# Side-chain swaps in an antibody against a Rhynchospora SCP domain protein

The target is an SCP domain-containing protein from Rhynchospora, and this sequence may represent one domain of it: MARSKSSLTFLLFLSSLLAITIAQNSVQDIIKAHNEVRAEVDLPPLRWSKKLARYARAYAKQRVNDCRTVHSGGVFGENLFWGNPGGLFLIDAIYRWAEEKQFYDYNTNKCVAGEKCGHYTQLVWARTQRVGCAKETCHNGDDFMICNYSPAGNIKGQKPY

The binder is an antibody Fv, which starts as: VH: QVQLKESGPDLVQPSQTLSLTCTVSGFSLIIYVIHWVRQPPGKGLEWVGTLRYMDRTVYNSALKSRLSISRDTSKNQVFLKLSSLETEDTAMYYCTREGYFERLGYALAYWGQGTSVTVSS VL: DIQMTQTTSSLSASLGDRVTFSCRASQDIRKYLNWYQQKPDGTVKLLIFYASKLYSGVPSRFSGSGSGTDYSLTIANLEQEDFATYFCQQSYTNKWTFGSGTKLEIK

Computed backbone of the complex, before any changes:
Amino acid sequence: MARSKSSLTFLLFLSSLLAITIAQNSVQDIIKAHNEVRAEVDLPPLRWSKKLARYARAYAKQRVNDCRTVHSGGVFGENLFWGNPGGLFLIDAIYRWAEEKQFYDYNTNKCVAGEKCGHYTQLVWARTQRVGCAKETCHNGDDFMICNYSPAGNIKGQKPY
Amino acid sequence: QVQLKESGPDLVQPSQTLSLTCTVSGFSLIIYVIHWVRQPPGKGLEWVGTLRYMDRTVYNSALKSRLSISRDTSKNQVFLKLSSLETEDTAMYYCTREGYFERLGYALAYWGQGTSVTVSS
Amino acid sequence: DIQMTQTTSSLSASLGDRVTFSCRASQDIRKYLNWYQQKPDGTVKLLIFYASKLYSGVPSRFSGSGSGTDYSLTIANLEQEDFATYFCQQSYTNKWTFGSGTKLEIK
């Protein structure tokens, strides 16, 4: 162990680089997905927030027993996703939220009756600057995914952009 | 209105590569998932593969070594390439768009009319 | 891979009849089962998703049921346009599979 100090240090460094690269690529994909959707309406990109990501992860862990898409009730904007079976990525949730664009009427600032569009309007909320997300696999094998946003979007009476 | 239209050669030779194009309209390829499904004459439907977000793909295990699915979002086109063709690859080929129903899962909600491909020497 | 079995290859029925199609999965698929109709001209339409949910625009004479490994599609009061081939398909895993289909023919 002491004789192989430089080899062990190098292996730990490579392991750390791989872990950082995987986490960075996952974060990069989340940001890319948000910003592809925002670019369609000429909005500036979001930036990653570790604070929002920690908040998101803490809440996702609370949900693993029931996997219900119940909002956390905090001060941040929030998009929730439930998916089955496991093996989904956070980008799957983001693009599924973006599909709600088909139900959003910009002129009236309303959703099509009987449909949801609030996940989409949060994605394209112009004043929102930061995002943090987390995924947890629930006990039944389904995925719970959450993104939190600051400043929060979906303010009553305001258009997203 | 969502539309998918398959196109490509109707007759190809064994050992060649099949190249099919699915041209889409009424939606953005960036944010929707596309599948290819085929049906050999007199047989059932067979899922070929999926093109997911950010060009991720999932392929039928039996076809995986010969299959490539890709897209050009600027042209609203999805491509299917199937190499080393065999007569058993003779089929109607369909392009489909996945529908998402939240907690109720996924299904093939939108279908093209299909394009017929014959692999014959 | 999950195998989807439709053991009956064809059914014969008359207008106004009630028919039931069966589909079995090789493992529990937790209701992630869809039904499709293929007309003789080759057009394919989604009928039922999540075992029992009627897709938009599909007539209420169509219904689905089942859980675990056993699933059914029922058509009440058959109409002329219902004579087609019916496929089940699982979307429980990332690698989707269809049943072999059951053709509904007019008596």

The site spans two helical stretches of the target, D29 to E40 and I91 to F103, where many acidic side chains lie alongside Y95 and the positive R96. Target strands add F81, W82 and D142, and loops add residues such as N84, E115 and K116.

Numbering is sequential along each chain and follows no antibody scheme. All structures and binding changes here are computational predictions, not laboratory observations.

## Heavy-chain Y53P

Carrying heavy-chain Y53P, the binder is predicted to hold the target more strongly than the starting design does. In CDR-H2, the tyrosine lies against target D92, Y95 and R96 and hydrogen-bonds to R96 and E99. Proline keeps only the Y95 contact, while heavy-chain I30 and Y106 gain contacts with target E40 and L88, respectively.

Losing hydrogen bonds hardly explains a gain, but proline may stiffen the loop in a useful shape. The swap is carried forward.

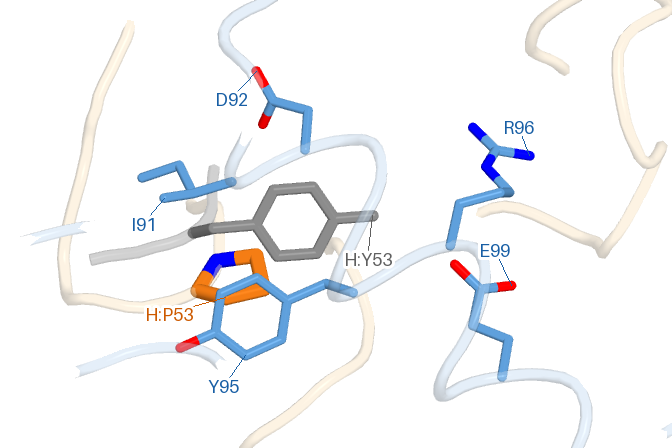
Heavy-chain Y53P, with the old side chain in gray, the new in orange, and target residues including Y95 and R96 in blue. Here and below, any dashes link polar atoms that lie close in one sampled model; the text follows the consensus of the predictions, so the two can differ.

## Heavy-chain M54L + R56K

Following heavy-chain M54L + R56K, the modelled complex shows impaired binding relative to the best design so far. Leucine occupies much the same patch as methionine, against target D29, K32 and Y95. Lysine trades arginine's salt bridge to target D92 for one to D29, and heavy-chain Y100 loses its hydrogen bond to target E100. Keeping the charge may not suffice when its partner changes, though either swap could be responsible. Neither is kept.

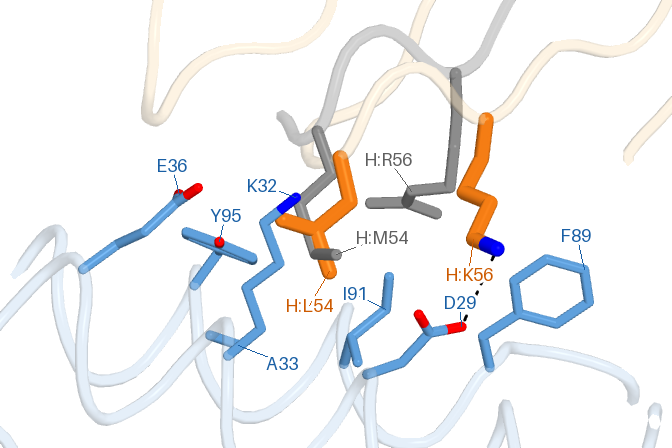
Heavy-chain M54L + R56K with target D29, K32, I91 and Y95.

## Heavy-chain Y100Q + light-chain Y32F

With heavy-chain Y100Q + light-chain Y32F, predicted affinity holds about steady. In CDR-H3, glutamine still meets target R96 but gives up the tyrosine's contacts with E99, E100 and F103. The light-chain ring rests on target N84 with or without its hydroxyl. Both tyrosines appear replaceable, but without a gain they stay.

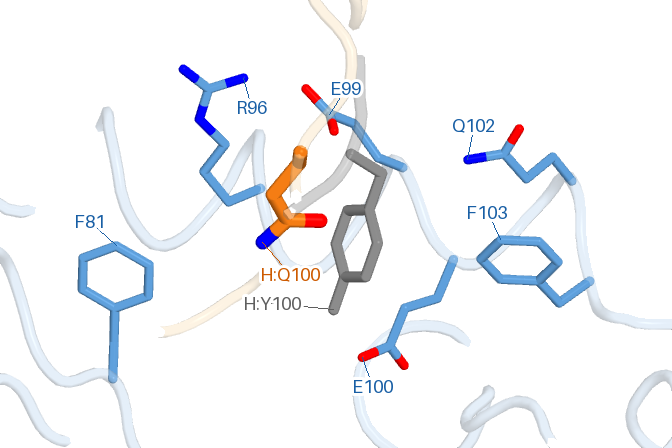
Heavy-chain Y100Q with target R96, E99, E100 and F103.

## Heavy-chain I30K + G105Q

Heavy-chain I30K + G105Q produces much weaker predicted binding. In CDR-H1, isoleucine sits against target E40, which lysine only grazes, and heavy-chain S28 loses its hydrogen bond to that glutamate. In CDR-H3, glutamine engages target R96 more than glycine does, but heavy-chain Y106 comes off that arginine. The swaps may unsettle their neighbours, and the mutant is dropped.

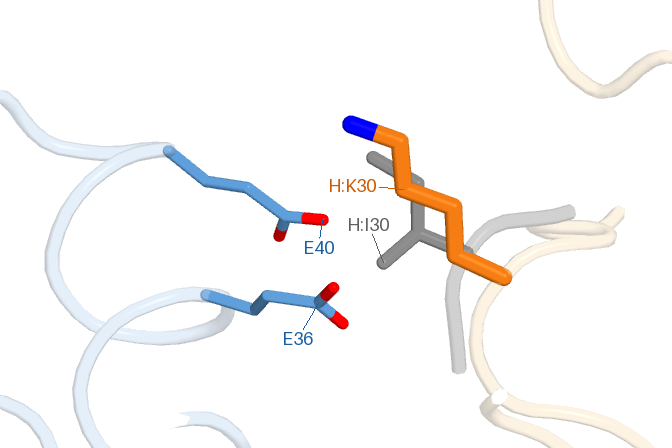
Heavy-chain I30K with target E36 and E40.

## Heavy-chain G99R + light-chain Y92F

Our model suggests that heavy-chain G99R + light-chain Y92F enhances recognition of the target. Where the CDR-H3 glycine makes little contact, arginine reaches target E115 and forms a salt bridge. In CDR-L3, either aromatic residue makes a backbone hydrogen bond to target N84. The new charge pair is a plausible cause, although this mutant cannot separate the swaps. Both are carried forward.

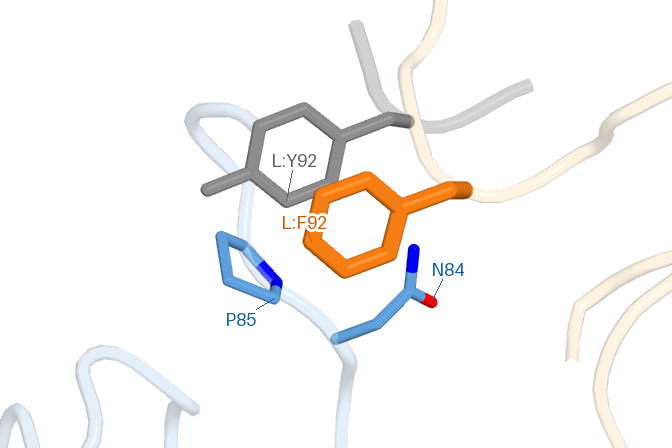
Light-chain Y92F with target N84 and P85.

## Heavy-chain R56T + E102I

Our calculations indicate that heavy-chain R56T + E102I disfavors complex formation. The short threonine loses arginine's salt bridge to target D92 and most of its contact with I91. Isoleucine touches target K116 but cannot pair with its charge as glutamate does. These losses probably outweigh any relief from removing an acid near target E100. Neither swap is kept.

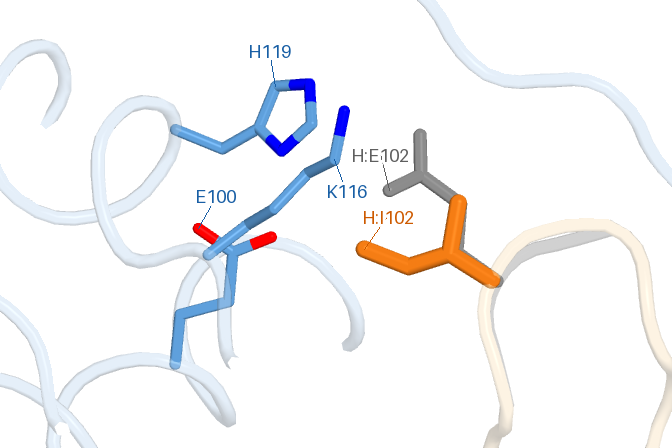
Heavy-chain E102I with target E100, K116 and H119.

## Heavy-chain R56E + light-chain R30K

Carrying heavy-chain R56E + light-chain R30K, the binder forms a far weaker predicted interaction than the best design so far. Glutamate forfeits the salt bridge to target D92 and brings negative charge toward an acidic surface. In CDR-L1, arginine pairs with target D142, whereas the shorter lysine finds no lasting partner. New hydrogen bonds elsewhere apparently do not compensate, and both arginines stay.

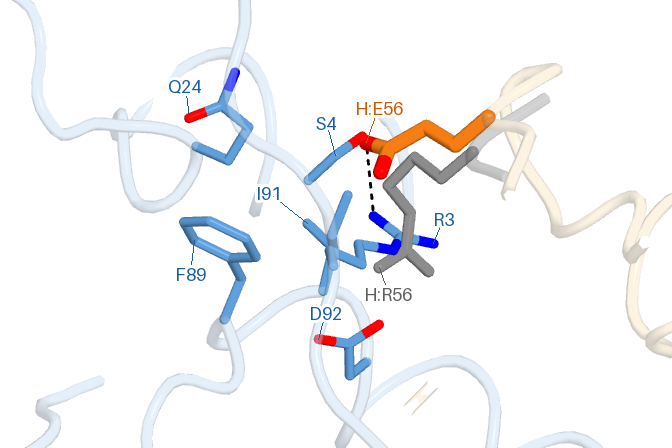
Heavy-chain R56E with target F89, I91 and D92.

## Heavy-chain Y100D + E102Y

Following heavy-chain Y100D + E102Y, computed binding is severely impaired. Aspartate leaves the tyrosine's place against target F81 and R96 and hydrogen-bonds to Q102. The new tyrosine at 102 makes no stable contact in place of the salt bridge to target K116, and heavy-chain R99 also parts from target E115. This suggests a wider disturbance of CDR-H3, and the mutant is set aside.

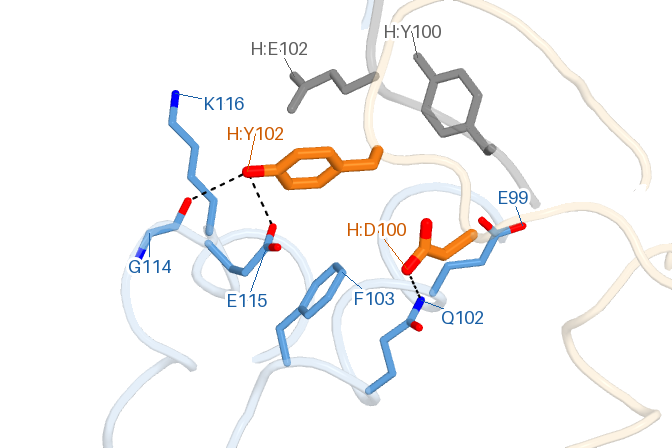
Heavy-chain Y100D + E102Y with target Q102, E115 and K116, the old binder overlaid on the new pose.

## Heavy-chain R97H + light-chain F92I

With heavy-chain R97H + light-chain F92I, predicted affinity falls. At the base of CDR-H3, arginine hydrogen-bonds to target Q102, which histidine may be too short to reach. Light-chain isoleucine loses the backbone hydrogen bond to target N84 that both tyrosine and phenylalanine support, so a ring may help position that backbone. Neither swap is kept.

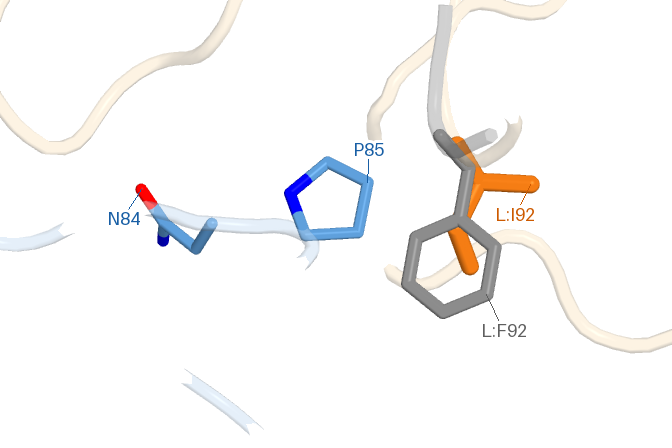
Light-chain F92I with target N84 and P85.

## Heavy-chain Y32N + V33T

Heavy-chain Y32N + V33T leaves modelled binding essentially unaltered. The CDR-H1 tyrosine rests on target E99 and hydrogen-bonds to its backbone, while asparagine only brushes it. Valine and threonine alike scarcely reach target R96. The lost hydrogen bond seems to matter little, and the best design so far stands.

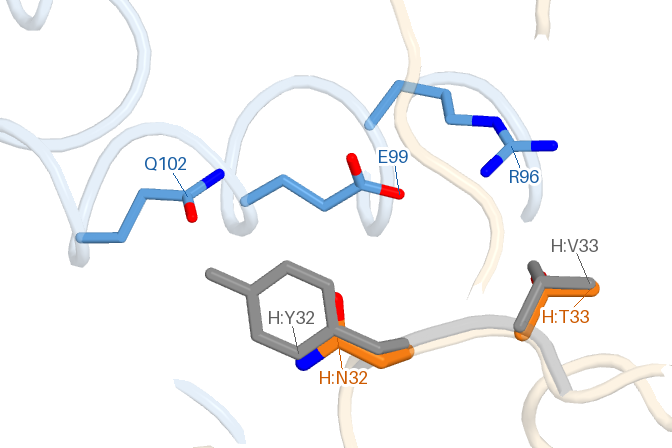
Heavy-chain Y32N + V33T with target R96, E99 and Q102.

## Heavy-chain Y32H + R52K

Our model suggests that heavy-chain Y32H + R52K improves recognition of the target. Histidine stays against target E99, without the backbone hydrogen bond. In CDR-H2, the arginine at this stage only skims target L88 and D92, whereas lysine forms a salt bridge with D92, joining heavy-chain R56. Lysine may fit this space better, though histidine could also contribute. Both swaps are carried forward.

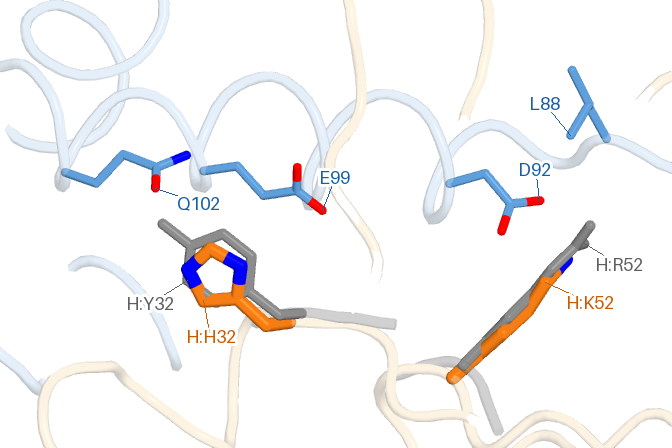
Heavy-chain Y32H + R52K with target L88, D92 and E99.

## Heavy-chain R99Q + R103E

Our calculations indicate that heavy-chain R99Q + R103E is roughly neutral toward complex formation. Glutamine gives up the salt bridge to target E115. Despite its reversed charge, glutamate at 103 keeps arginine's hydrogen bond to target T69 and its contact with W82. Either the E115 bridge is worth less than it first appears, or other changes offset its loss. The mutant is not adopted.

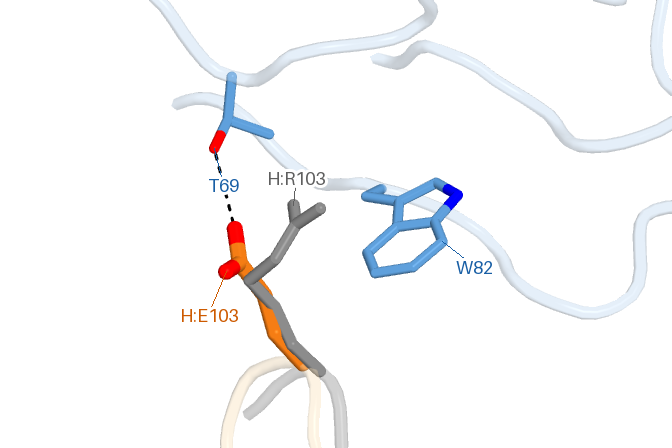
Heavy-chain R103E with target T69 and W82.

## Heavy-chain Y106R

Carrying heavy-chain Y106R, the binder about matches the best design so far in predicted strength. Both side chains lie against target R96, although arginine puts like charges close together. Its flat guanidinium group may stand in for the ring well enough to balance the repulsion. The tyrosine stays.

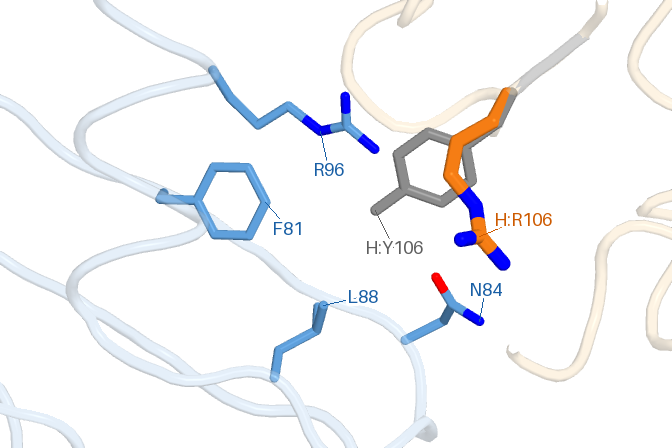
Heavy-chain Y106R with target F81, N84, L88 and R96.

## Heavy-chain H32L + R56N

Following heavy-chain H32L + R56N, the complex shows greatly impaired predicted binding. Leucine loses histidine's contact with target E99, and asparagine loses the salt bridge to target D92 while drawing away from I91. Since position 32 tolerates asparagine in an earlier mutant, suspicion falls more on position 56. Both swaps are discarded.

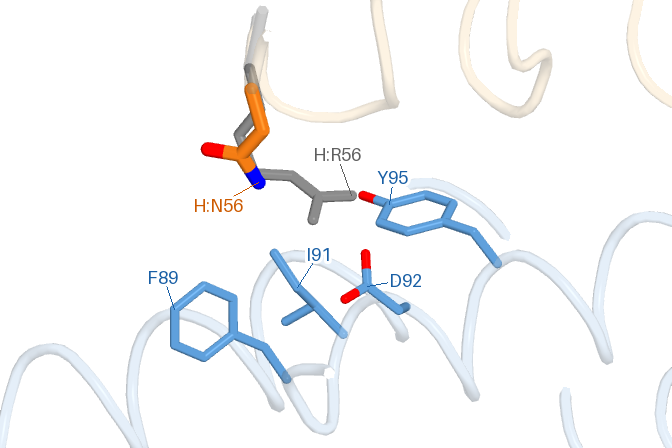
Heavy-chain R56N with target I91, D92 and Y95.

## The resulting design

The best design overall carries heavy-chain Y32H + R52K + Y53P + G99R and light-chain Y92F. It is predicted to bind far better than the start, and its interface is modelled with confidence.

Its sequence is: VH: QVQLKESGPDLVQPSQTLSLTCTVSGFSLIIHVIHWVRQPPGKGLEWVGTLKPMDRTVYNSALKSRLSISRDTSKNQVFLKLSSLETEDTAMYYCTRERYFERLGYALAYWGQGTSVTVSS VL: DIQMTQTTSSLSASLGDRVTFSCRASQDIRKYLNWYQQKPDGTVKLLIFYASKLYSGVPSRFSGSGSGTDYSLTIANLEQEDFATYFCQQSFTNKWTFGSGTKLEIK

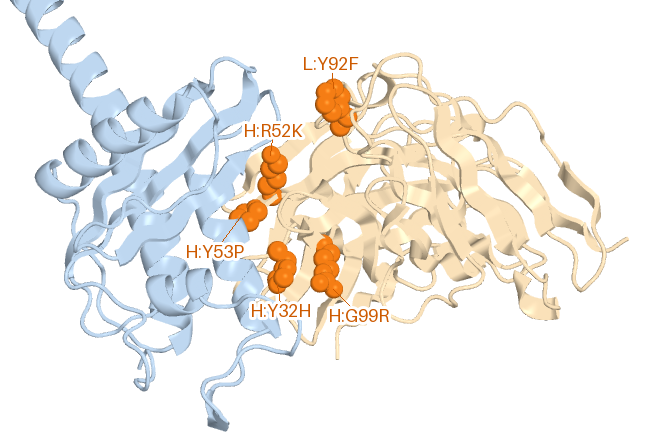
The whole final complex, with the target pale blue, the binder pale orange and side chains that differ from the start as orange spheres.

## What this target wants

The predictions favor positive charge facing target D92, supplied by heavy-chain K52 and R56. Every mutant replacing R56 fares worse, even with lysine, although each includes a second swap. Beside them, proline at heavy-chain 53, against target Y95, is the only gain traceable to a single swap.

In CDR-H3, the favored design pairs heavy-chain E98, R99 and E102 with target R96, E115 and K116, respectively, and heavy-chain R97 reaches target Q102. The predictions also lean toward light-chain R30 opposite target D142 and an aromatic residue at light-chain 92, though that evidence comes from paired swaps.

Heavy-chain positions 32, 100, 103 and 106 accept some polar alternatives. The predictions argue against mutants that break the salt bridges to target D92 or K116, put an acid at heavy-chain 56 or 100, or combine lysine at heavy-chain 30 with glutamine in place of G105.